# Side-chain replacements in a nanobody against an HPt domain-containing protein

The target was an HPt domain-containing protein from an Acidobacteriota bacterium.

Target sequence: MRGRKTLDAQALLATVDGDKEFLRRLVDLFFESCPGYLSEMRDSIARGHREGFCKAAHALKGGLGALHADASFDPALQMERIGREGNLAEAGQLQTVLEQELELLRPALTDLAERGAG

Starting nanobody, numbered sequentially along the chain: QVKLEESGGGLVQAGGSLRLSCAASGRTSDIYVMGWFRQTPGKERELVAAILWIGGIPHYADSVKGRFTISRDNAKSTVYLQMNSLKPEDTAVYYCAALLAERGKTYWGPGTQVTVSS

Computed backbone of the complex, before any changes:
């Protein structure tokens, strides 16, 4: 059972002052950045590269916070904490969870920017 | 809290150039995106350009692509908009905006007038 939303659409619309074009551009910017961060995190887990992992997790978390994507934000925050204080070998399952949430997030953001708002 | 101050607006002939600056002060370490919007009387505010603070990836409205360039100086917490080949339809009040990471909040400047005479 999920306790957090894929996307708090009302909060995000308030953040961009209802500007759908700004929202669309933010979504584009975020998803252009995602593959690089996810790849760096995956490679860092495999190779034990703590600094690269933490930096990528921090950047991804920041973007998810800006977009009010609570369900994706939570695992990204935990990834950052693991990078800072934890055992990187334990991050693999959590990254799988994060990637699953991002799969749900993309259509939710696209719909909000194009369909849900008109 | 973040405070934004625009500068560089003014009157210019069609075909001319202007450079806008927007300096951010206060709690600037959490900036995710900065950008420029413009508004003419009787119209909705529209995005002109935005730049991802980490990585410097820019996005442009179609109407300004190829003529305007957005850039940033992270050390000075400042974003710039170089506006070339200006047209009368570029006449507007230009507003700087900053979207913060983790909290998802947008701050706006007071705006600077750009007037392009035919």
């Amino acid at each position: 059972m999920r306790g957090r939303k894929t996307l708090d659409a009302q909060a995000l619309l308030a953040t961009v002052d209802g500007d759908k074009e700004f929202l669309r551009r933010l979504v584009d910017l975020f998803f252009e950045s995602c593959p690089g961060y996810l790849s760096e995190m995956r490679d860092s887990i495999a190779r034990g590269h703590r600094e690269g992992f933490c930096k990528a997790a921090h950047a991804l978390k920041g973007g998810l916070g800006a977009l009010h994507a609570d369900a994706s934000f939570d695992p990204a925050l935990q990834m950052e904490r693991i990078g800072r204080e934890g055992n990187l070998a334990e991050a693999g399952q959590l990254q799988t969870v994060l990637e699953q949430e991002l799969e749900l997030l993309r259509p939710a953001l696209t719909d909000l920017a194009e369909r849900g708002a008109g | 809290q973040v405070k934004l101050e625009e500068s560089g607006g003014g009157l210019v002939q069609a075909g001319g150039s202007l450079r806008l600056s927007c300096a951010a002060s206060g709690r600037t370490s959490d900036i995710y995106v900065m950008g420029w919007f413009r508004q003419t009387p009787g119209k909705e505010r529209e995005l002109v350009a935005a730049i991802l603070w980490i990585g410097g990836i820019p996005h442009y409205a179609d109407s300004v692509k190829g003529r305007f360039t957005i850039s940033r100086d992270n050390a000075k917490s400042t974003v710039y908009l170089q506006m070339n080949s200006l047209k009368p339809e570029d006449t507007a009040v230009y507003y700087c905006a900053a979207l913060l990471a983790e909290r998802g909040k947008t701050y706006w400047g007071p705006g600077t007038q750009v007037t392009v005479s035919s």

All structures and binding outcomes described here were computed, and none was measured.

## Trial 1: Y32Q and G104L

Within the binder, Y32Q and G104L sharply decreased predicted affinity. Y32 in CDR1 had rested against target G63 and A66, while the backbone of G104 in CDR3 had hydrogen-bonded to target T15 and H68. The variant could not be placed reliably, and the two effects could not be separated.

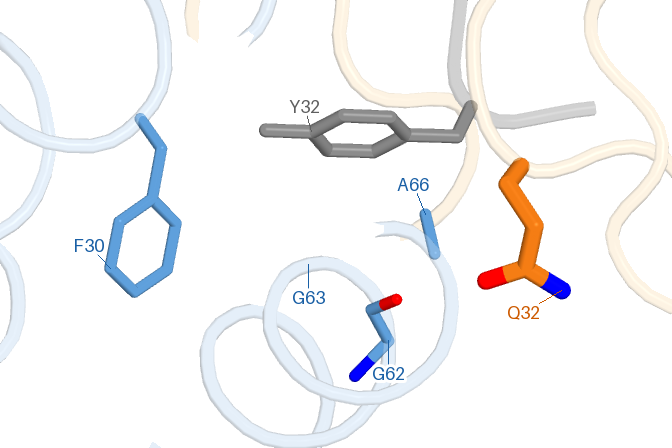
Y32Q near target F30, G62, G63 and A66, with the old side chain gray, the new one orange and target residues blue. Only one of the repeated predictions is pictured each time, with dashes for its possible hydrogen bonds; the discussion ignores those that don't recur across predictions.

## Trial 2: Y32V

The Y32V variant's predicted affinity sank far below that of the incumbent, the best design so far. Again no dependable pose emerged. Target G63 and A66 leave a flat patch of helix that an aromatic ring can cover, and valine was probably too short to do so.

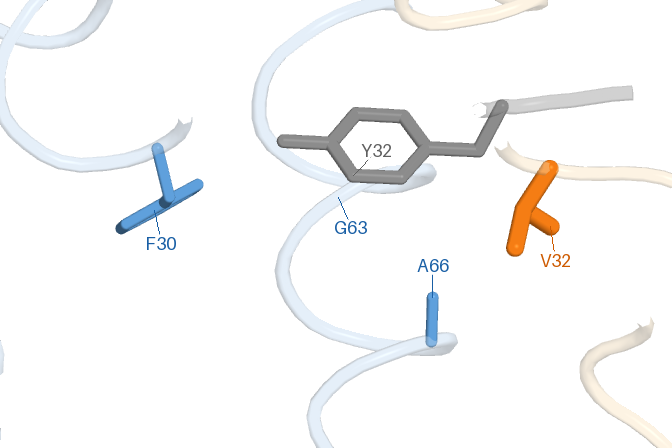
Y32V near target F30, G63 and A66.

## Trial 3: A101S and T106P

Where A101S and T106P were made in CDR3, modelled affinity slipped. Serine kept alanine's contact with target G62. Proline, lacking threonine's hydroxyl, lost the hydrogen bond to the backbone of target T15 and only grazed that residue. Either replacement could have contributed.

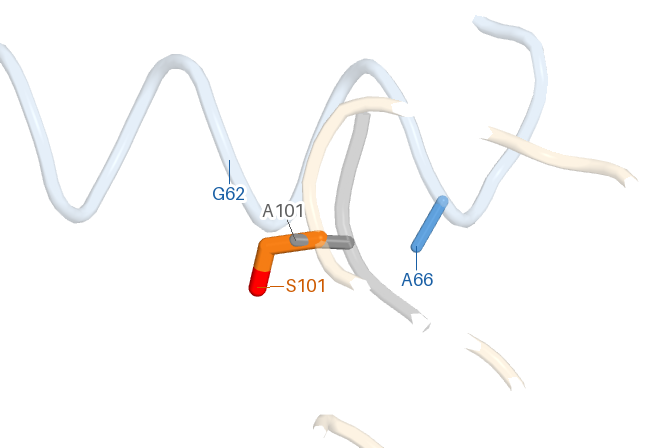
A101S beside target G62 and A66.

## Trial 4: A101I

The A101I variant was predicted to bind the target worse. Isoleucine lay against target G62, as alanine had, without finding new partners. Its branched bulk may have kept CDR3 from settling close to the helix.

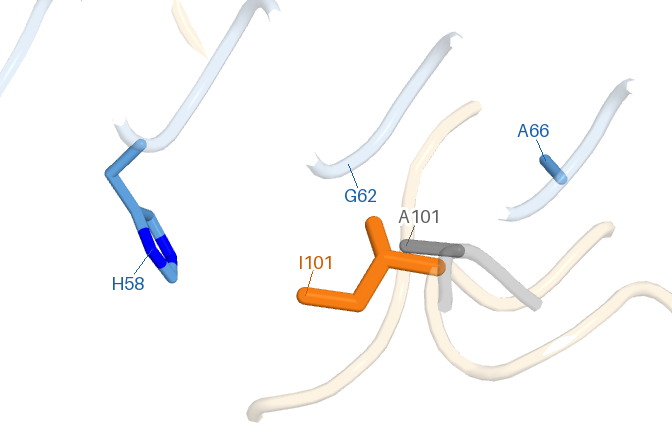
A101I near target H58, G62 and A66.

## Trial 5: L52Y and I54Y

Within CDR2, L52Y and I54Y decreased computed affinity. Y52 kept leucine's contact with target L29, reached S33 and hydrogen-bonded to the backbone of L29 and F30. Y54 brushed target Y37, as isoleucine had, along with H58 and A59. The added contacts did not explain the decline.

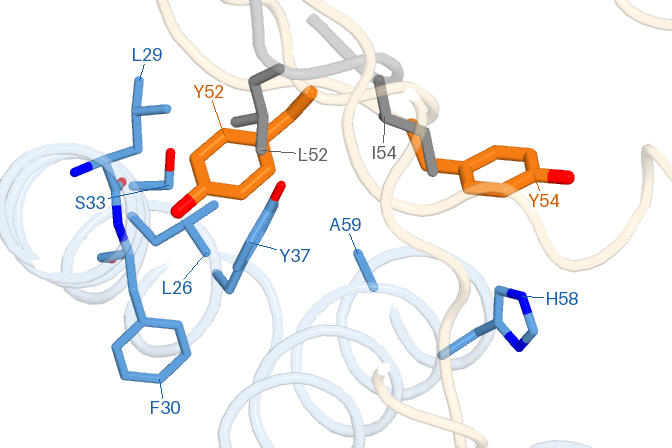
L52Y and I54Y near target L26, L29, F30, S33, Y37, H58 and A59.

## Trial 6: V33Y and K105L

With V33Y and K105L, predicted affinity fell below the incumbent's. V33 in CDR1 had nestled against target L26 and L29, whereas K105 in CDR3 had only skimmed target T15. Tyrosine may have crowded the leucines, but the variant's pose was too uncertain to tell.

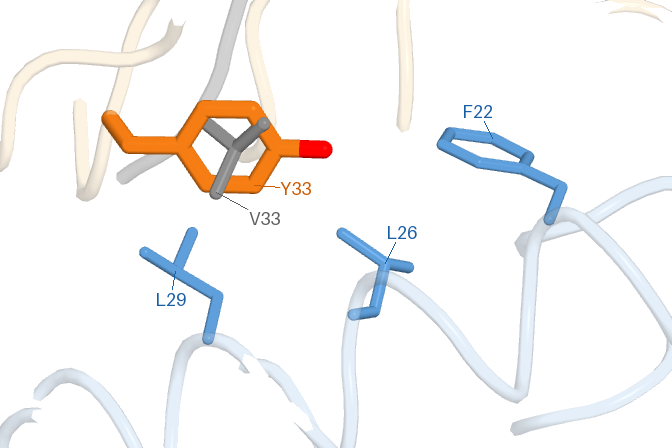
V33Y near target F22, L26 and L29.

## Trial 7: A101M and T106S

Where A101M and T106S were made, expected affinity dropped. Methionine simply kept the contact with target G62. Serine lost threonine's hydrogen bond to the backbone of target T15 despite retaining a hydroxyl, perhaps because it was less firmly oriented. Extra bulk at 101 or the lost bond could have accounted for the result.

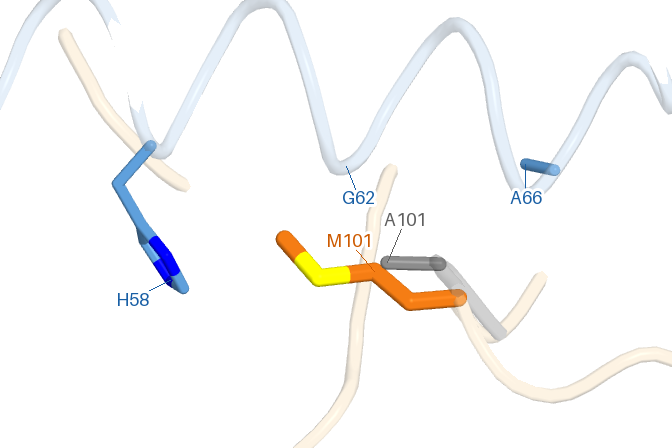
A101M near target H58, G62 and A66.

## Trial 8: L52Y

The L52Y variant was predicted to bind far worse. Leucine had made a hydrophobic contact with target L29, but with tyrosine no credible pose was found. The loss exceeded that in trial 5, suggesting that I54Y had partly offset a poorly fitting ring at 52.

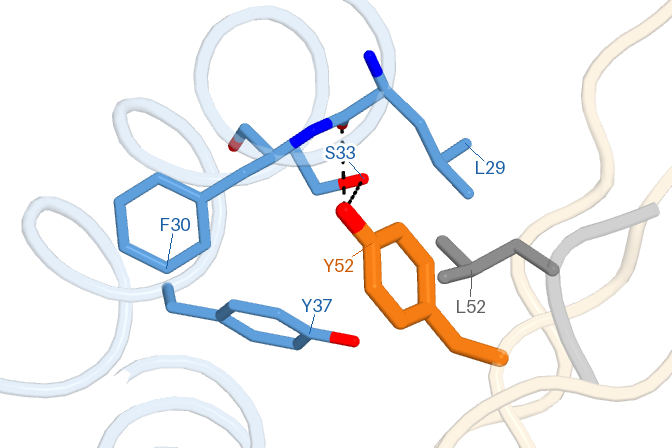
L52Y near target L29, F30, S33 and Y37.

## Trial 9: I57L and E102D

Within the binder, I57L and E102D increased predicted affinity. In CDR2, L57 kept isoleucine's contact with target L29 and also reached E32, possibly because leucine branches farther from the backbone. Neither glutamate nor aspartate at 102 in CDR3 touched the target consistently. Although the new contact pointed to I57L, neither replacement was tested alone. Both entered the new incumbent.

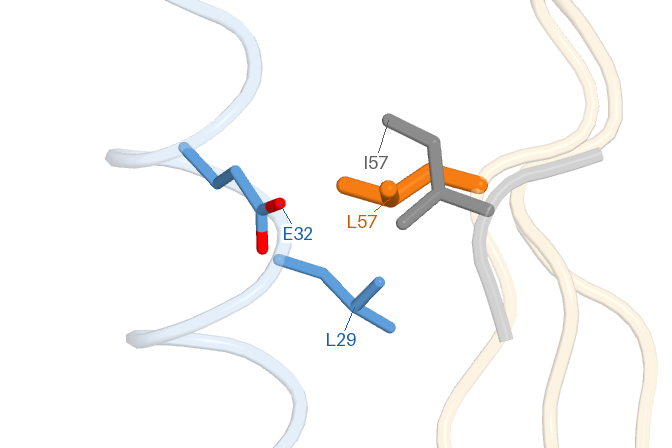
I57L beside target L29 and E32.

## Trial 10: I54F and G104A

The predicted affinity of the I54F and G104A variant stayed about level with the incumbent's. F54 preserved the contact with target A59 and added a backbone hydrogen bond to Y37, while A104 lost glycine's bonds to target T15 and H68. Binder H59 engaged target D28 and E32, but binder L57 left L29 and E32. Gains and losses may have cancelled, and neither replacement was kept.

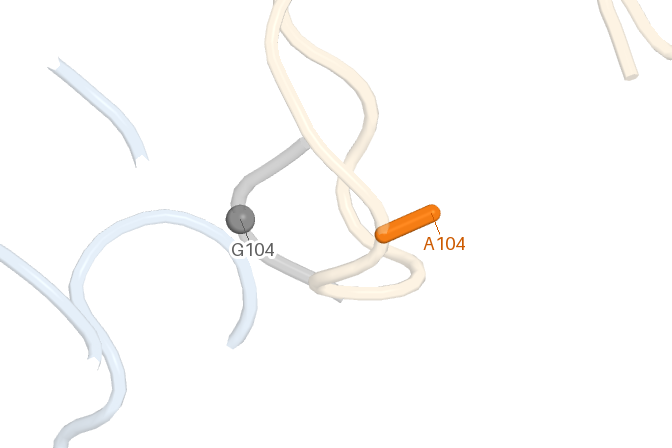
G104A with the old binder overlaid on the new pose and no target residue near enough to draw.

## Trial 11: L52F

Where L52F was made, modelled affinity fell steeply. Leucine had touched target L29, whereas phenylalanine spread across F22, R25, L26 and L29 in a shifted pose. The binder's framework residues F37 and L47 lost their respective contacts with target F22 and R25, and new contacts formed elsewhere. The ring apparently fitted only by displacing the binder.

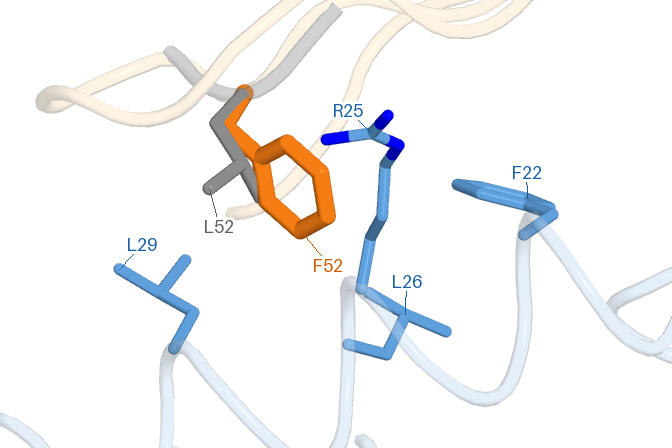
L52F near target F22, R25, L26 and L29, with the old binder overlaid on the new pose.

## Trial 12: G104R

The G104R variant was predicted to bind about as well as the incumbent and was not retained. Arginine kept the backbone hydrogen bond to target T15 and exchanged the one to H68 for packing. It also bonded to the backbone of target G65 and formed a salt bridge with D70. The cost of desolvating and ordering a long, charged side chain may have absorbed these gains.

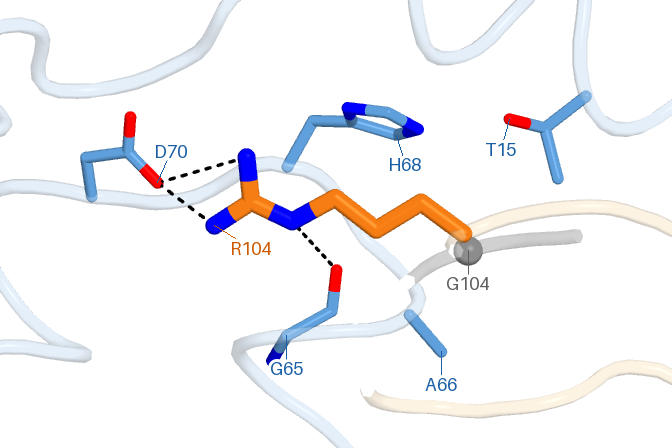
G104R near target T15, G65, A66, H68 and D70.

## Trial 13: I54V and A101I

Within the binder, I54V and A101I greatly decreased computed affinity. V54 gave up packing against target A59 and made a backbone hydrogen bond to Y37, while I101 remained against target G62. A101I had been unfavorable alone on the earlier incumbent, and shortening residue 54 may have compounded that penalty.

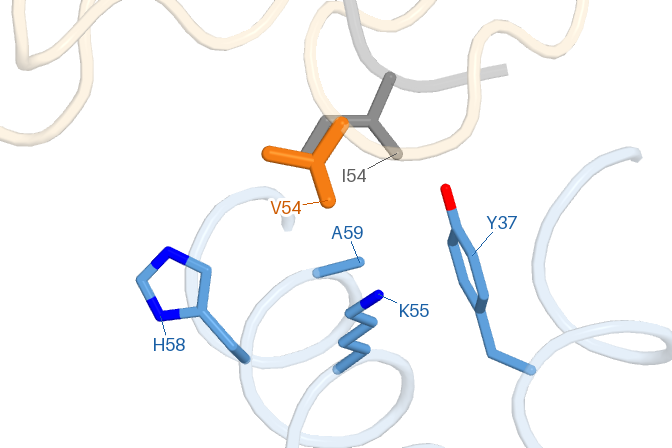
I54V near target Y37, K55, H58 and A59.

## Trial 14: A101G

The A101G variant's predicted affinity rose above the incumbent's, and the replacement was carried forward. Alanine had pressed against target G62, whereas glycine lightly touched G62, G65, A66 and F73. Removing the methyl group probably let the loop lie closer to this glycine-rich helix, consistent with the declines in variants bearing larger residues here.

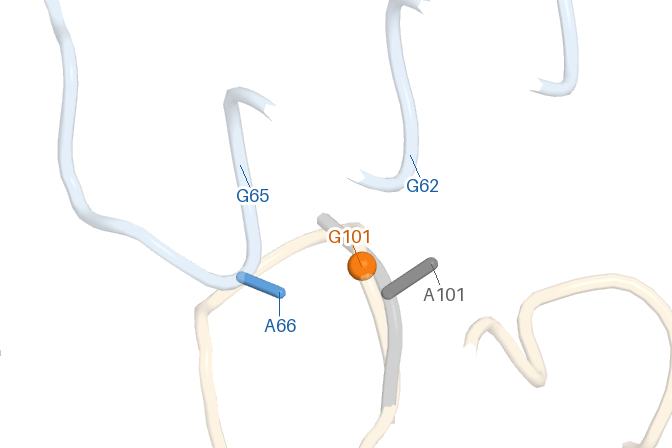
A101G beside target G62, G65 and A66.

## Trial 15: L100Y and G104A

Where L100Y and G104A were made in CDR3, expected affinity was roughly preserved. Y100 lost leucine's faint contact with target A66. A104 kept the backbone bond to target T15, lost the one to H68, and leaned on A66 and H68. These exchanges appeared to balance, and the incumbent stood.

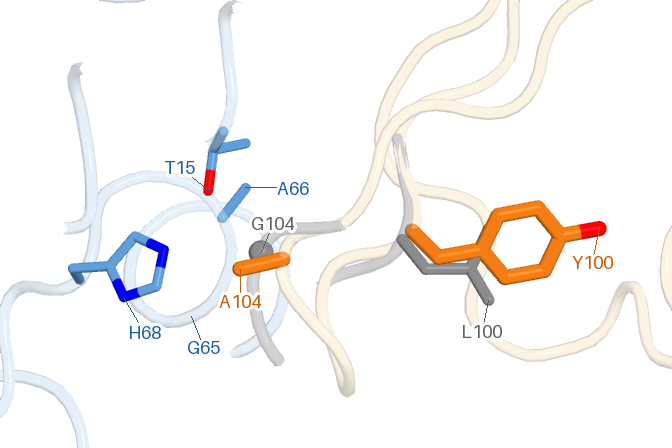
G104A and L100Y near target T15, G65, A66 and H68.

## Trial 16: V33T and G101K

The V33T and G101K variant was predicted to bind far worse. T33 lay against target L29, where valine had grazed L26, and K101 traded glycine's broad, light contact for packing on target G62. Binder H59 gained a bond to target E32 but left R25, binder L57 left target L29, and binder G104 lost its bond to target H68. Bulk at 101 was a plausible cause, though a polar group among the target's leucines may also have contributed.

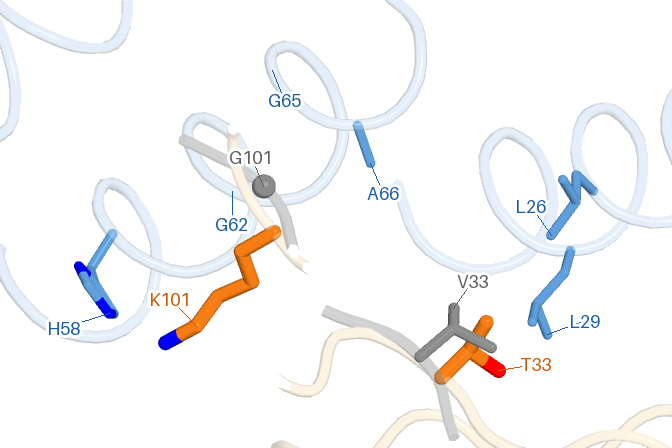
G101K and V33T near target L26, L29, H58, G62, G65 and A66.

## Trial 17: L52A and T106Y

Within the binder, L52A and T106Y sharply decreased modelled affinity. A52 still touched target L29, but with less hydrophobic surface to offer. Y106 exchanged threonine's hydrogen bond to the backbone of target T15 for packing on T15 and F22. Binder R103 gained a salt bridge with target D70, while binder L57 and G104 lost their respective holds on target E32 and H68. Either replacement could have driven the decline.

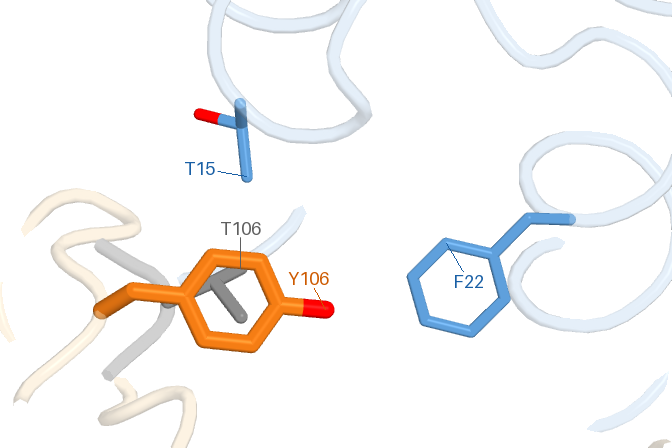
T106Y beside target T15 and F22.

## Trial 18: H59Y and R103A

With H59Y and R103A, predicted affinity rose above the incumbent's, and both were retained. Y59 in CDR2 lay against target R25 and L29, as histidine had, perhaps covering them better with its larger ring. A103 in CDR3 lost arginine's backbone bond to target H68, while neighboring binder D102 gained a salt bridge with target K61. Removing arginine may have freed the aspartate, but the two effects were not separated.

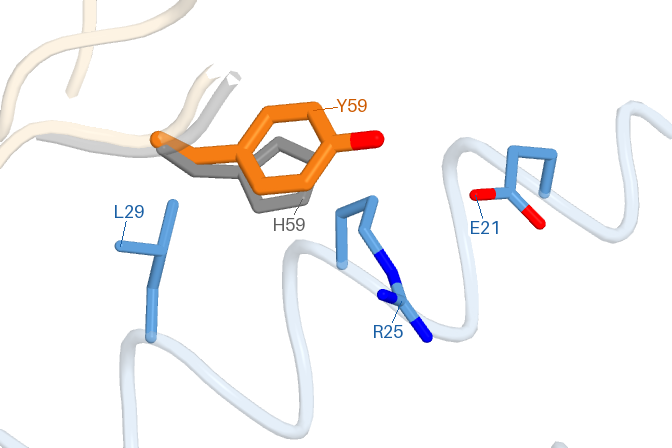
H59Y near target E21, R25 and L29.

## The final design

The best design carried I57L, H59Y, A101G, E102D and R103A. It was predicted to bind far better than the starting nanobody, with a confidently modelled interface.

Final sequence: QVKLEESGGGLVQAGGSLRLSCAASGRTSDIYVMGWFRQTPGKERELVAAILWIGGLPYYADSVKGRFTISRDNAKSTVYLQMNSLKPEDTAVYYCAALLGDAGKTYWGPGTQVTVSS

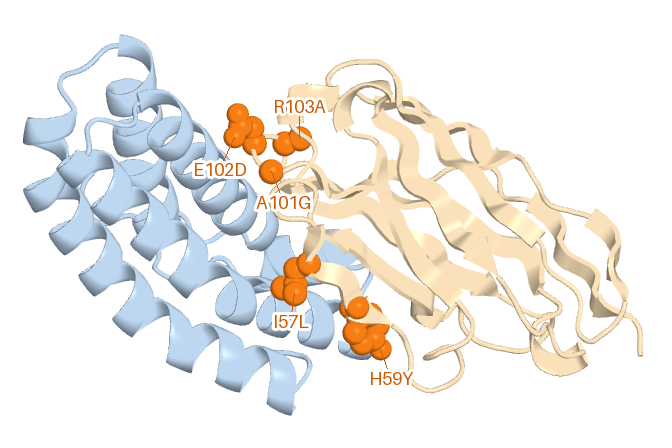
The final complex, with the target pale blue, the binder pale orange and side chains differing from the start as orange spheres.

## What the target asks of a binder

The predictions favored hydrophobic cover for the target helix bearing F22, R25, L26 and L29, supplied by binder F37, L47, L52, L57, Y59 and L99. Leucine suited position 52, where aromatic rings fared poorly, as did alanine in a paired replacement.

Against target G62, G63 and A66, the predictions favored tyrosine at binder position 32 and glycine at 101, whose backbone finally hydrogen-bonded to that of A66. Binder I54 packed against target K55 and A59. Polar links included binder T106 to the backbone of target T15, the binder G104 backbone to target T15 and H68, and salt bridges from binder R45 and D102 to target D17 and K61, respectively.

The predictions argued against bulk at 101, rings at 52 and loss of the ring at 32. Less firmly, since these were changed only in pairs, they favored keeping V33 and T106. Position 104 tolerated alanine or arginine, but the extra contacts there brought no predicted gain.